Mutating a minibinder against the ATP synthase epsilon chain

The target was the epsilon chain of ATP synthase from Planctomycetia, a subunit of the enzyme's central stalk. Its site combined a largely hydrophobic patch of strands and loops with a neighboring helical stretch.

Target sequence: MNDPRLDLIIRTPRAIIFEGRVDSLRVASETGQVGIRPRMEPLVLAVEPGLVLVKSSGQTTYAGTAGGLLRCDGKQAHFLTPLAVYGSELETVASQLEAALDSPSVELEARETLGRLERSILRELQDSDEKRGQPNGKGV

Starting binder, 68 residues: HKETIKTFEEILEDLAKQIKETFKRLNDEGGKMSLEERMKLIDEIFDLYKQYVFTDHGFIQFLKRNSQ

Structure prediction before any mutation:
Amino acid sequence: MNDPRLDLIIRTPRAIIFEGRVDSLRVASETGQVGIRPRMEPLVLAVEPGLVLVKSSGQTTYAGTAGGLLRCDGKQAHFLTPLAVYGSELETVASQLEAALDSPSVELEARETLGRLERSILRELQDSDEKRGQPNGKGV
Amino acid sequence: HKETIKTFEEILEDLAKQIKETFKRLNDEGGKMSLEERMKLIDEIFDLYKQYVFTDHGFIQFLKRNSQ
């Protein structure tokens, strides 16, 4: 099977965490796992904090993120998140993400106030997504 | 520094409001829109979120610089 690929960018304000051509990725939404594939209908999706599975050339790699917003137009997938780590080993990436999310710091304390606003945005987007349930996935 | 903190908070709150309003419009009216029109709203939501995340990052850097 010869499938087209996606140009994937995972980005934080500090850096591009991953940029490359991939076969697909899988992200978590509030309602479950969502597969992002080439030639899919354009969408914007709220991604839960956790792991993103990136599949390319028969291998799976991982991004651990604080959640964020994913846009895909069928050719490019662009995931914006405030915090991400990337790696080839699931346990390592998961541990690094957990440590980053739980690390006490002046930076993290200051973000707590603003993080509530960010979580509210993501929760609202997820609620809207759930209500529509992929409305008319036919793409008119 | 308190005025600067308030300004960042106001910008982020305004961006959050715009994101919610634009997403609600996409959900409420998306079925009546052409593909091109939906893509414009998707791009707008994504751009607003980009502004939010980058502004939040800038605020954190400001707090780091001004914390003693």
């Amino acid at each position: 099977m010869n499938d087209p690929r996606l140009d994937l960018i995972i980005r934080t304000p500090r850096a591009i965490i991953f940029e490359g051509r991939v076969d697909s990725l899988r992200v978590a939404s509030e309602t479950g796992q969502v597969g992002i594939r080439p030639r899919m209908e354009p969408l914007v999706l709220a991604v839960e904090p956790g792991l993103v599975l990136v599949k390319s050339s028969g291998q799976t790699t991982y991004a651990g993120t604080a959640g964020g917003l994913l846009r895909c137009d069928g050719k490019q997938a662009h995931f914006l998140t405030p915090l991400a780590v990337y790696g080839s080993e699931l346990e390592t990436v998961a541990s690094q993400l957990e440590a980053a999310l739980d690390s006490p710091s002046v930076e993290l304390e200051a973000r707590e106030t603003l993080g509530r606003l960010e979580r509210s945005i993501l929760r609202e987007l997820q609620d809207s997504d759930e209500k529509r349930g992929q409305p008319n996935g036919k793409g008119v | 520094h308190k005025e600067t903190i308030k300004t960042f908070e106001e910008i982020l709150e305004d961006l959050a409001k715009q994101i919610k309003e634009t997403f609600k419009r996409l959900n409420d009216e998306g079925g009546k829109m052409s593909l091109e029109e939906r893509m414009k709203l998707i791009d707008e939501i994504f751009d607003l979120y980009k502004q939010y995340v980058f502004t939040d990052h800038g605020f954190i850097q400001f707090l780091k610089r001004n914390s003693q």

The binder met this site with two helices. All structures and changes in binding described here came from computer modelling rather than measurement. Each round was compared with the parent sequence, meaning the best design up to that point.

Round 1 tested Tyr49→Asp in the binder's second helix, and predicted binding was greatly reduced. The tyrosine had lain against target Gly68, Leu69 and Leu80 and hydrogen-bonded to Glu118. The variant could not be placed reliably, plausibly because a short, charged side chain suited neither the hydrophobic surface nor the nearby acid.

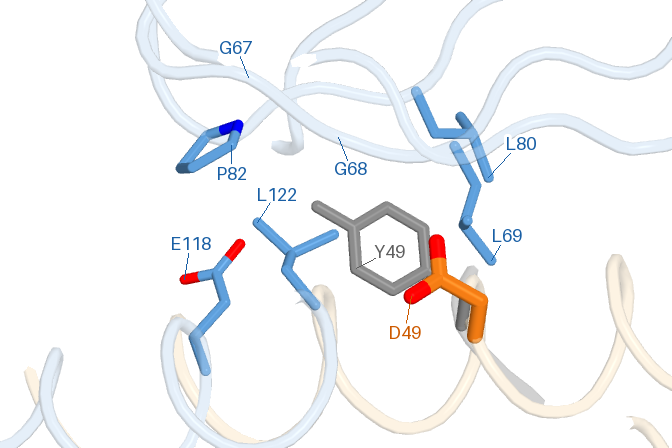
Tyr49→Asp near target Leu69, Leu80 and Glu118, with the old side chain in gray, the new one in orange and target residues in blue. In every panel, a dashed line is a polar contact in that particular model; the text goes by what most predictions agree on, which may be fewer bonds.

In round 2, His57→Lys came out far behind in the prediction. The histidine, further along the second helix, had rested on target Pro13 and Arg14. Lysine left the binding mode uncertain, perhaps because it replaced a compact ring with a positive charge beside the arginine.

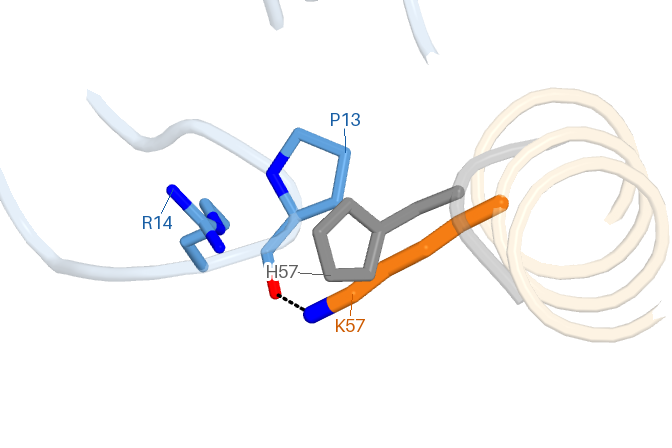
His57→Lys with target Pro13 and Arg14.

Round 3 brought Glu13→Leu to the first helix and left predicted binding essentially unchanged. Both side chains touched target Leu117, so a more hydrophobic partner apparently offered little there. The parent sequence was kept.

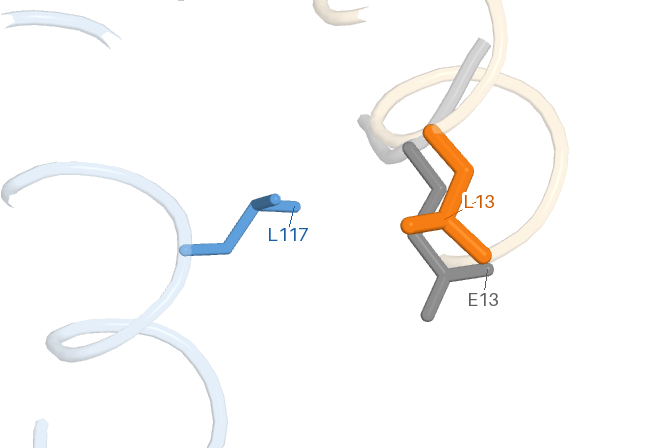
Glu13→Leu beside target Leu117.

With Lys20→Glu in round 4, the modelled interface deteriorated sharply. This first-helix lysine had hydrogen-bonded to target Ser120 and lain against Glu124. No dependable pose emerged for the variant, and repulsion between the new glutamate and Glu124 was a likely cause.

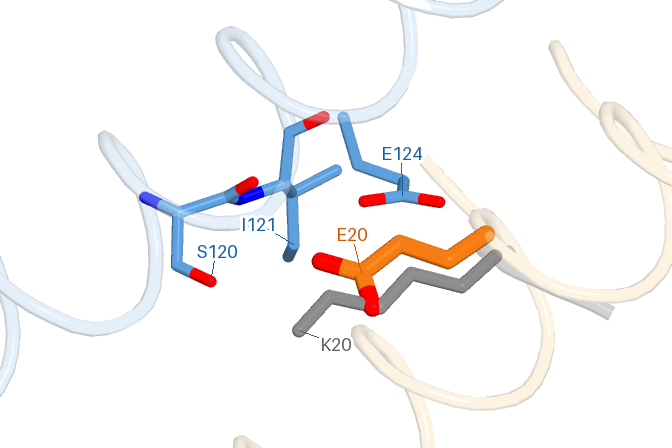
Lys20→Glu laid onto the earlier design's pose, with target Ser120, Ile121 and Glu124.

Val53→Leu, in round 5, came out far ahead in the prediction. From the second helix, valine had reached only target Pro13. Leucine kept that contact and extended to Leu80, Thr81 and Pro82, while binder Phe54 picked up target Arg11. The longer side chain seemed to fill space that valine had left open, and the variant became the parent sequence.

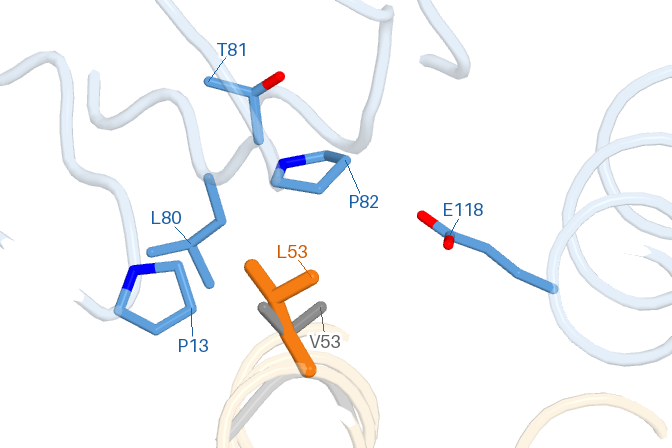
Val53→Leu among target Pro13, Leu80, Thr81 and Pro82.

Round 6 tried Phe59→Thr, which was computed to be unfavorable. The second-helix phenylalanine had covered target Leu114, whereas threonine held no lasting contact, probably being too short and polar. Binder Lys20 also lost its packing against target Glu124, as did binder Leu63 against Ala110.

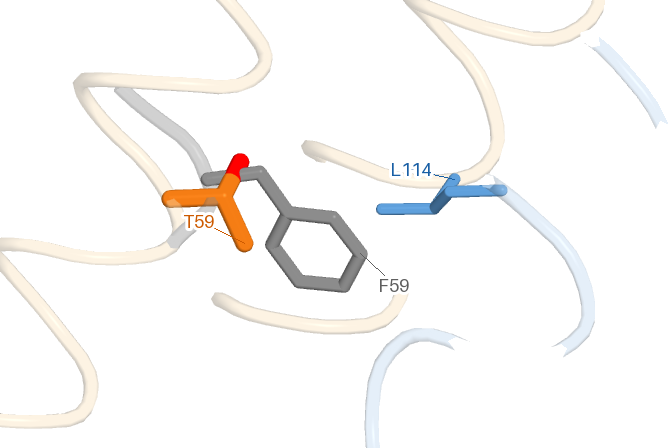
Phe59→Thr beside target Leu114.

In round 7, Phe23→Trp improved the modelled interface. Phenylalanine had contacted target Val44, Leu125 and Ser128 from the first helix, while tryptophan settled against Leu45 and Leu69. Its larger ring may have fitted the hydrophobic strands better, enough to offset losses elsewhere: binder Tyr52's hydrogen bond to the Glu118 backbone, and the packing of binder Phe54 on Arg11 and Leu63 on Ala110. Trp23 was carried forward.

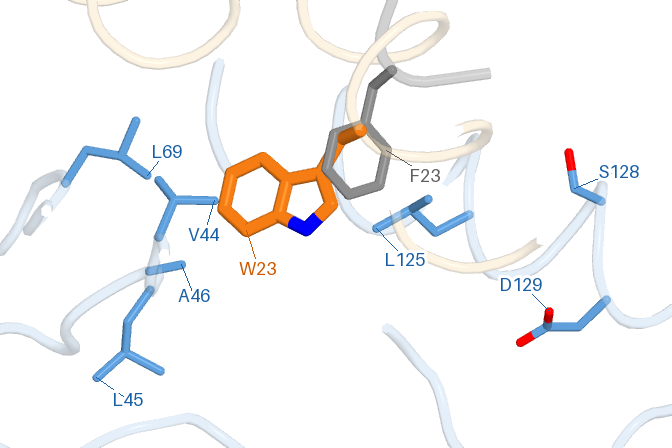
Phe23→Trp with target Val44, Leu45, Leu69, Leu125 and Ser128.

Lys50→Val followed in round 8 and strongly reduced predicted binding. The second-helix lysine had touched target Leu80 while sitting close to the like charge of Arg11. Valine removed that charge and still reached Leu80, so the contacts did not explain the result. Valine's weak preference for helices may have played a part.

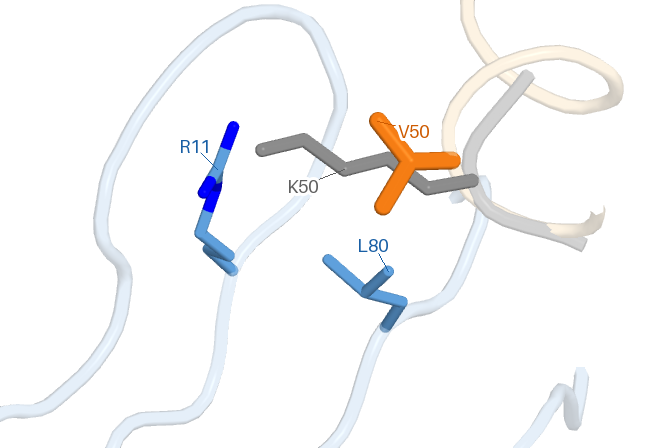
Lys50→Val near target Arg11 and Leu80.

For Ile60→Ala in round 9, the prediction hardly moved. In the parent sequence this second-helix isoleucine had no persistent target contact. Alanine lay against target Glu107 and Arg111, but binder Tyr52 lost touch with Leu117. Bulk seemed to matter little at this position, and isoleucine stayed.

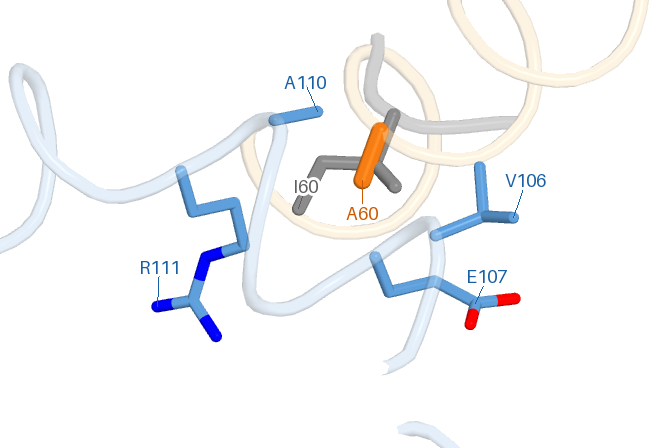
Ile60→Ala near target Glu107 and Arg111.

Round 10 combined Ile19→Leu/Lys64→Ile, and predicted binding was improved. In the first helix, Ile19 had packed against target Ile121, which leucine only grazed. Near the end of the second, Lys64 had no stable partner in the parent sequence, and isoleucine just brushed target Val106. Such light contacts gave no clear reason for the gain, and neither mutation could be credited alone. Both entered the parent sequence.

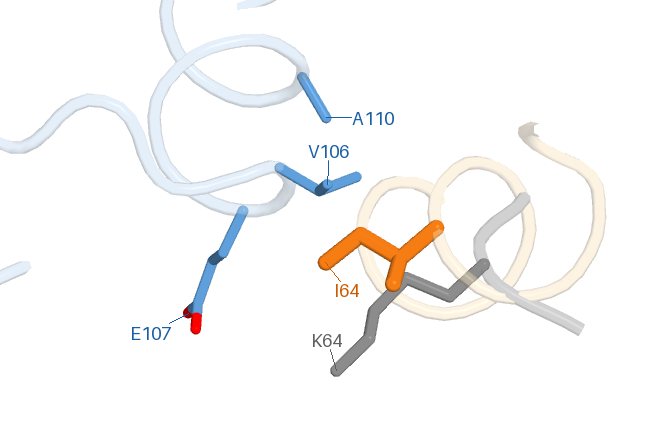
Lys64→Ile with target Val106, Glu107 and Ala110.

Arg38→Phe, tested in round 11, was computed to be highly unfavorable. The second-helix arginine had made only glancing contact with target Pro42, yet the variant had no well-defined placement. That contact alone did not account for so large a loss, though a flexible, polar side chain may suit this spot better than a rigid ring.

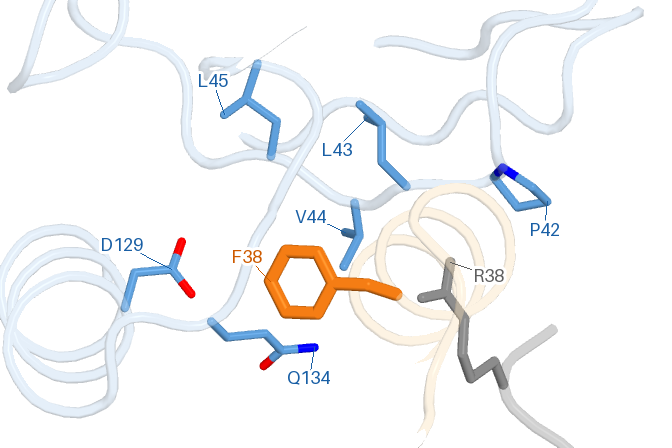
Arg38→Phe laid onto the earlier design's pose, near target Pro42, Leu43 and Val44.

In round 12, the second-helix pair Ile42→Val/Phe59→Trp fell far behind in the prediction. Ile42 had touched target Pro42, Leu43, Val44 and Arg71, and valine retained only Val44 and Arg71. Tryptophan reached target Leu114, which Phe59 was no longer holding consistently, and binder Tyr49 and Ile60 gained Leu122 and Ala110, respectively. Thinner packing at position 42 could have outweighed these additions, but the mutations were not tested separately.

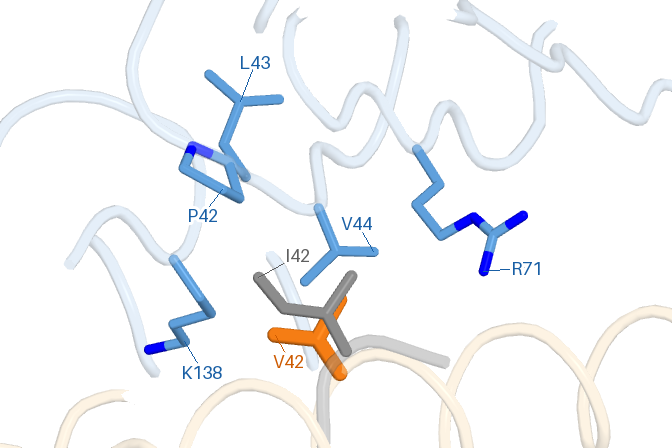
Ile42→Val with target Pro42, Leu43, Val44 and Arg71.

Round 13 introduced Leu19→Lys, and predicted binding dropped steeply. Leucine had only skimmed target Ile121, but with lysine the model found no convincing arrangement. The surrounding target side chains were hydrophobic, so partly burying a charge was probably costly even where packing had been light.

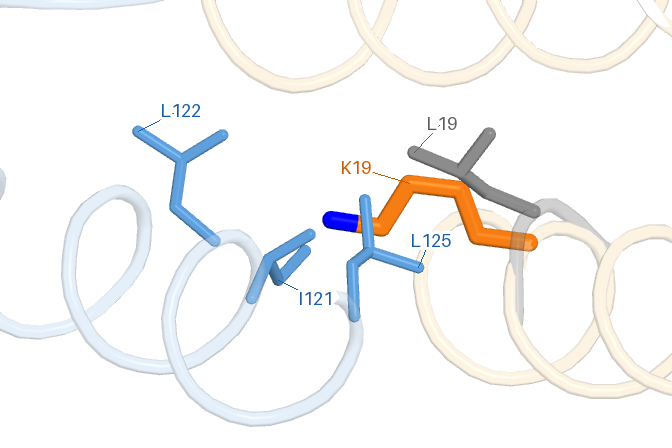
Leu19→Lys laid onto the earlier design's pose, with target Ile121, Leu122 and Leu125.

The modelled interface deteriorated with Trp23→Met in round 14. By then the tryptophan spanned target Val44, Leu45, Leu69 and Leu125, of which methionine kept only Leu125. Binder Leu19 gained packing on Ile121 and binder Tyr49 on Glu118, evidently without making up the difference. Together with round 7, this suggested that the position rewarded a broad aromatic surface.

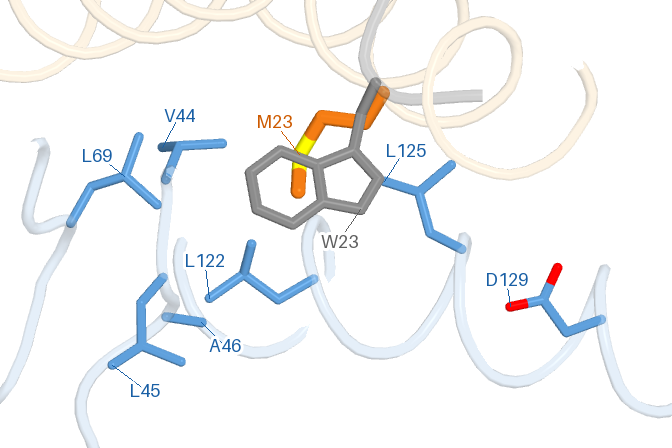
Trp23→Met among target Val44, Leu45, Leu69 and Leu125.

Round 15 paired Leu12→Ile/Phe54→Val, which was computed to be very unfavorable. Position 12, in the first helix, made no regular target contact with either side chain. Phe54 had rested on target Pro13, a contact that valine lost, and binder Lys50 was no longer close to Arg11. Losing the ring was the more visible explanation, although an effect of Ile12 on the binder's own fold could not be excluded.

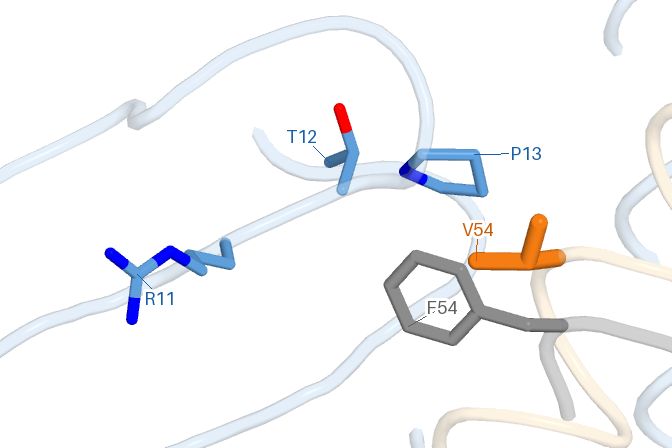
Phe54→Val near target Arg11, Thr12 and Pro13.

In round 16, Leu63→Phe came out ahead in the prediction. Leucine, late in the second helix, had lacked a consistent partner, whereas phenylalanine lay across target Ala110, Thr113 and Leu114. The ring presumably bridged a gap to the target helix. Binder Lys20 also gained contact with Leu125, Tyr52 hydrogen-bonded to Arg116, and Tyr49 exchanged Gly68 for Leu122. The mutation was kept.

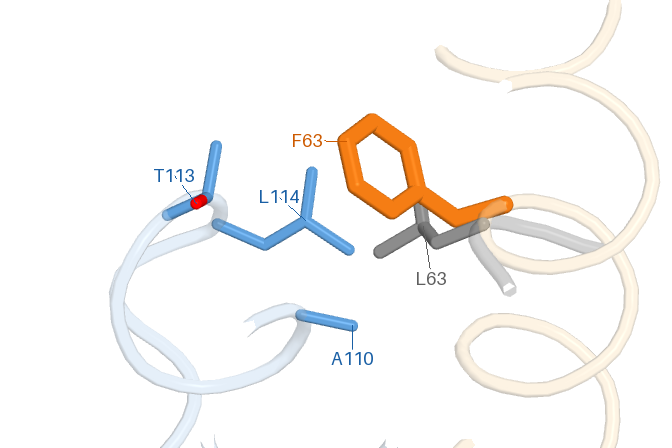
Leu63→Phe with target Ala110, Thr113 and Leu114.

The best design overall carried Ile19→Leu/Phe23→Trp/Val53→Leu/Leu63→Phe/Lys64→Ile. It came out far ahead of the starting binder in the prediction, with a confidently modelled interface.

Final sequence: HKETIKTFEEILEDLAKQLKETWKRLNDEGGKMSLEERMKLIDEIFDLYKQYLFTDHGFIQFFIRNSQ

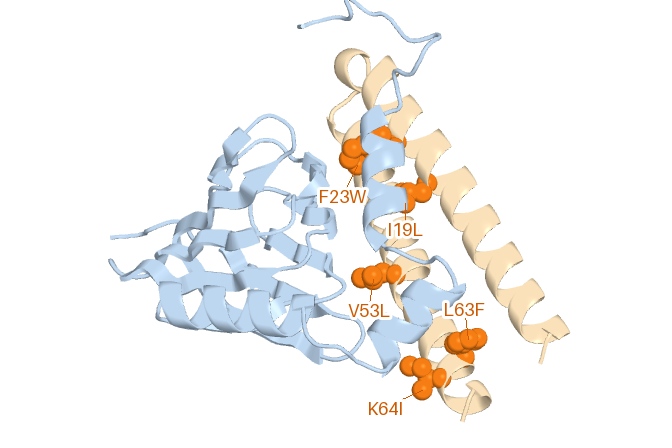
The whole final complex, with the target in pale blue, the binder in pale orange and side chains that differ from the start as orange spheres.

For this target, the predictions favored well-fitted hydrophobic side chains across both the strands and the helical stretch. On the strands and loops, that meant binder Tyr49 over target Leu69 and Leu80, Leu53 reaching from Pro13 to Pro82, and Trp23 linking Leu69 with Leu125. Binder Ile42, Phe46 and Phe54 completed this surface in the final model, though none was mutated on its own. Along the target helices, the predictions favored aromatic rings at binder positions 59 and 63 around Leu114, and an aliphatic side chain at 19 against Ile121, with Leu19 and Ile64 supported only as a pair.

Among the binder's polar residues, the predictions favored keeping Lys20, which formed a salt bridge with target Glu124 in the final model, and Arg38, which there hydrogen-bonded to the Pro42 backbone. His57 and Lys50 also fared better than their replacements, while positions 13 and 60 tolerated the changes tried. The changes to avoid, as modelled, were a charge at hydrophobic positions 19 or 49, a like charge facing target Glu124 or Arg14, and smaller side chains in place of the rings at 23 and 59.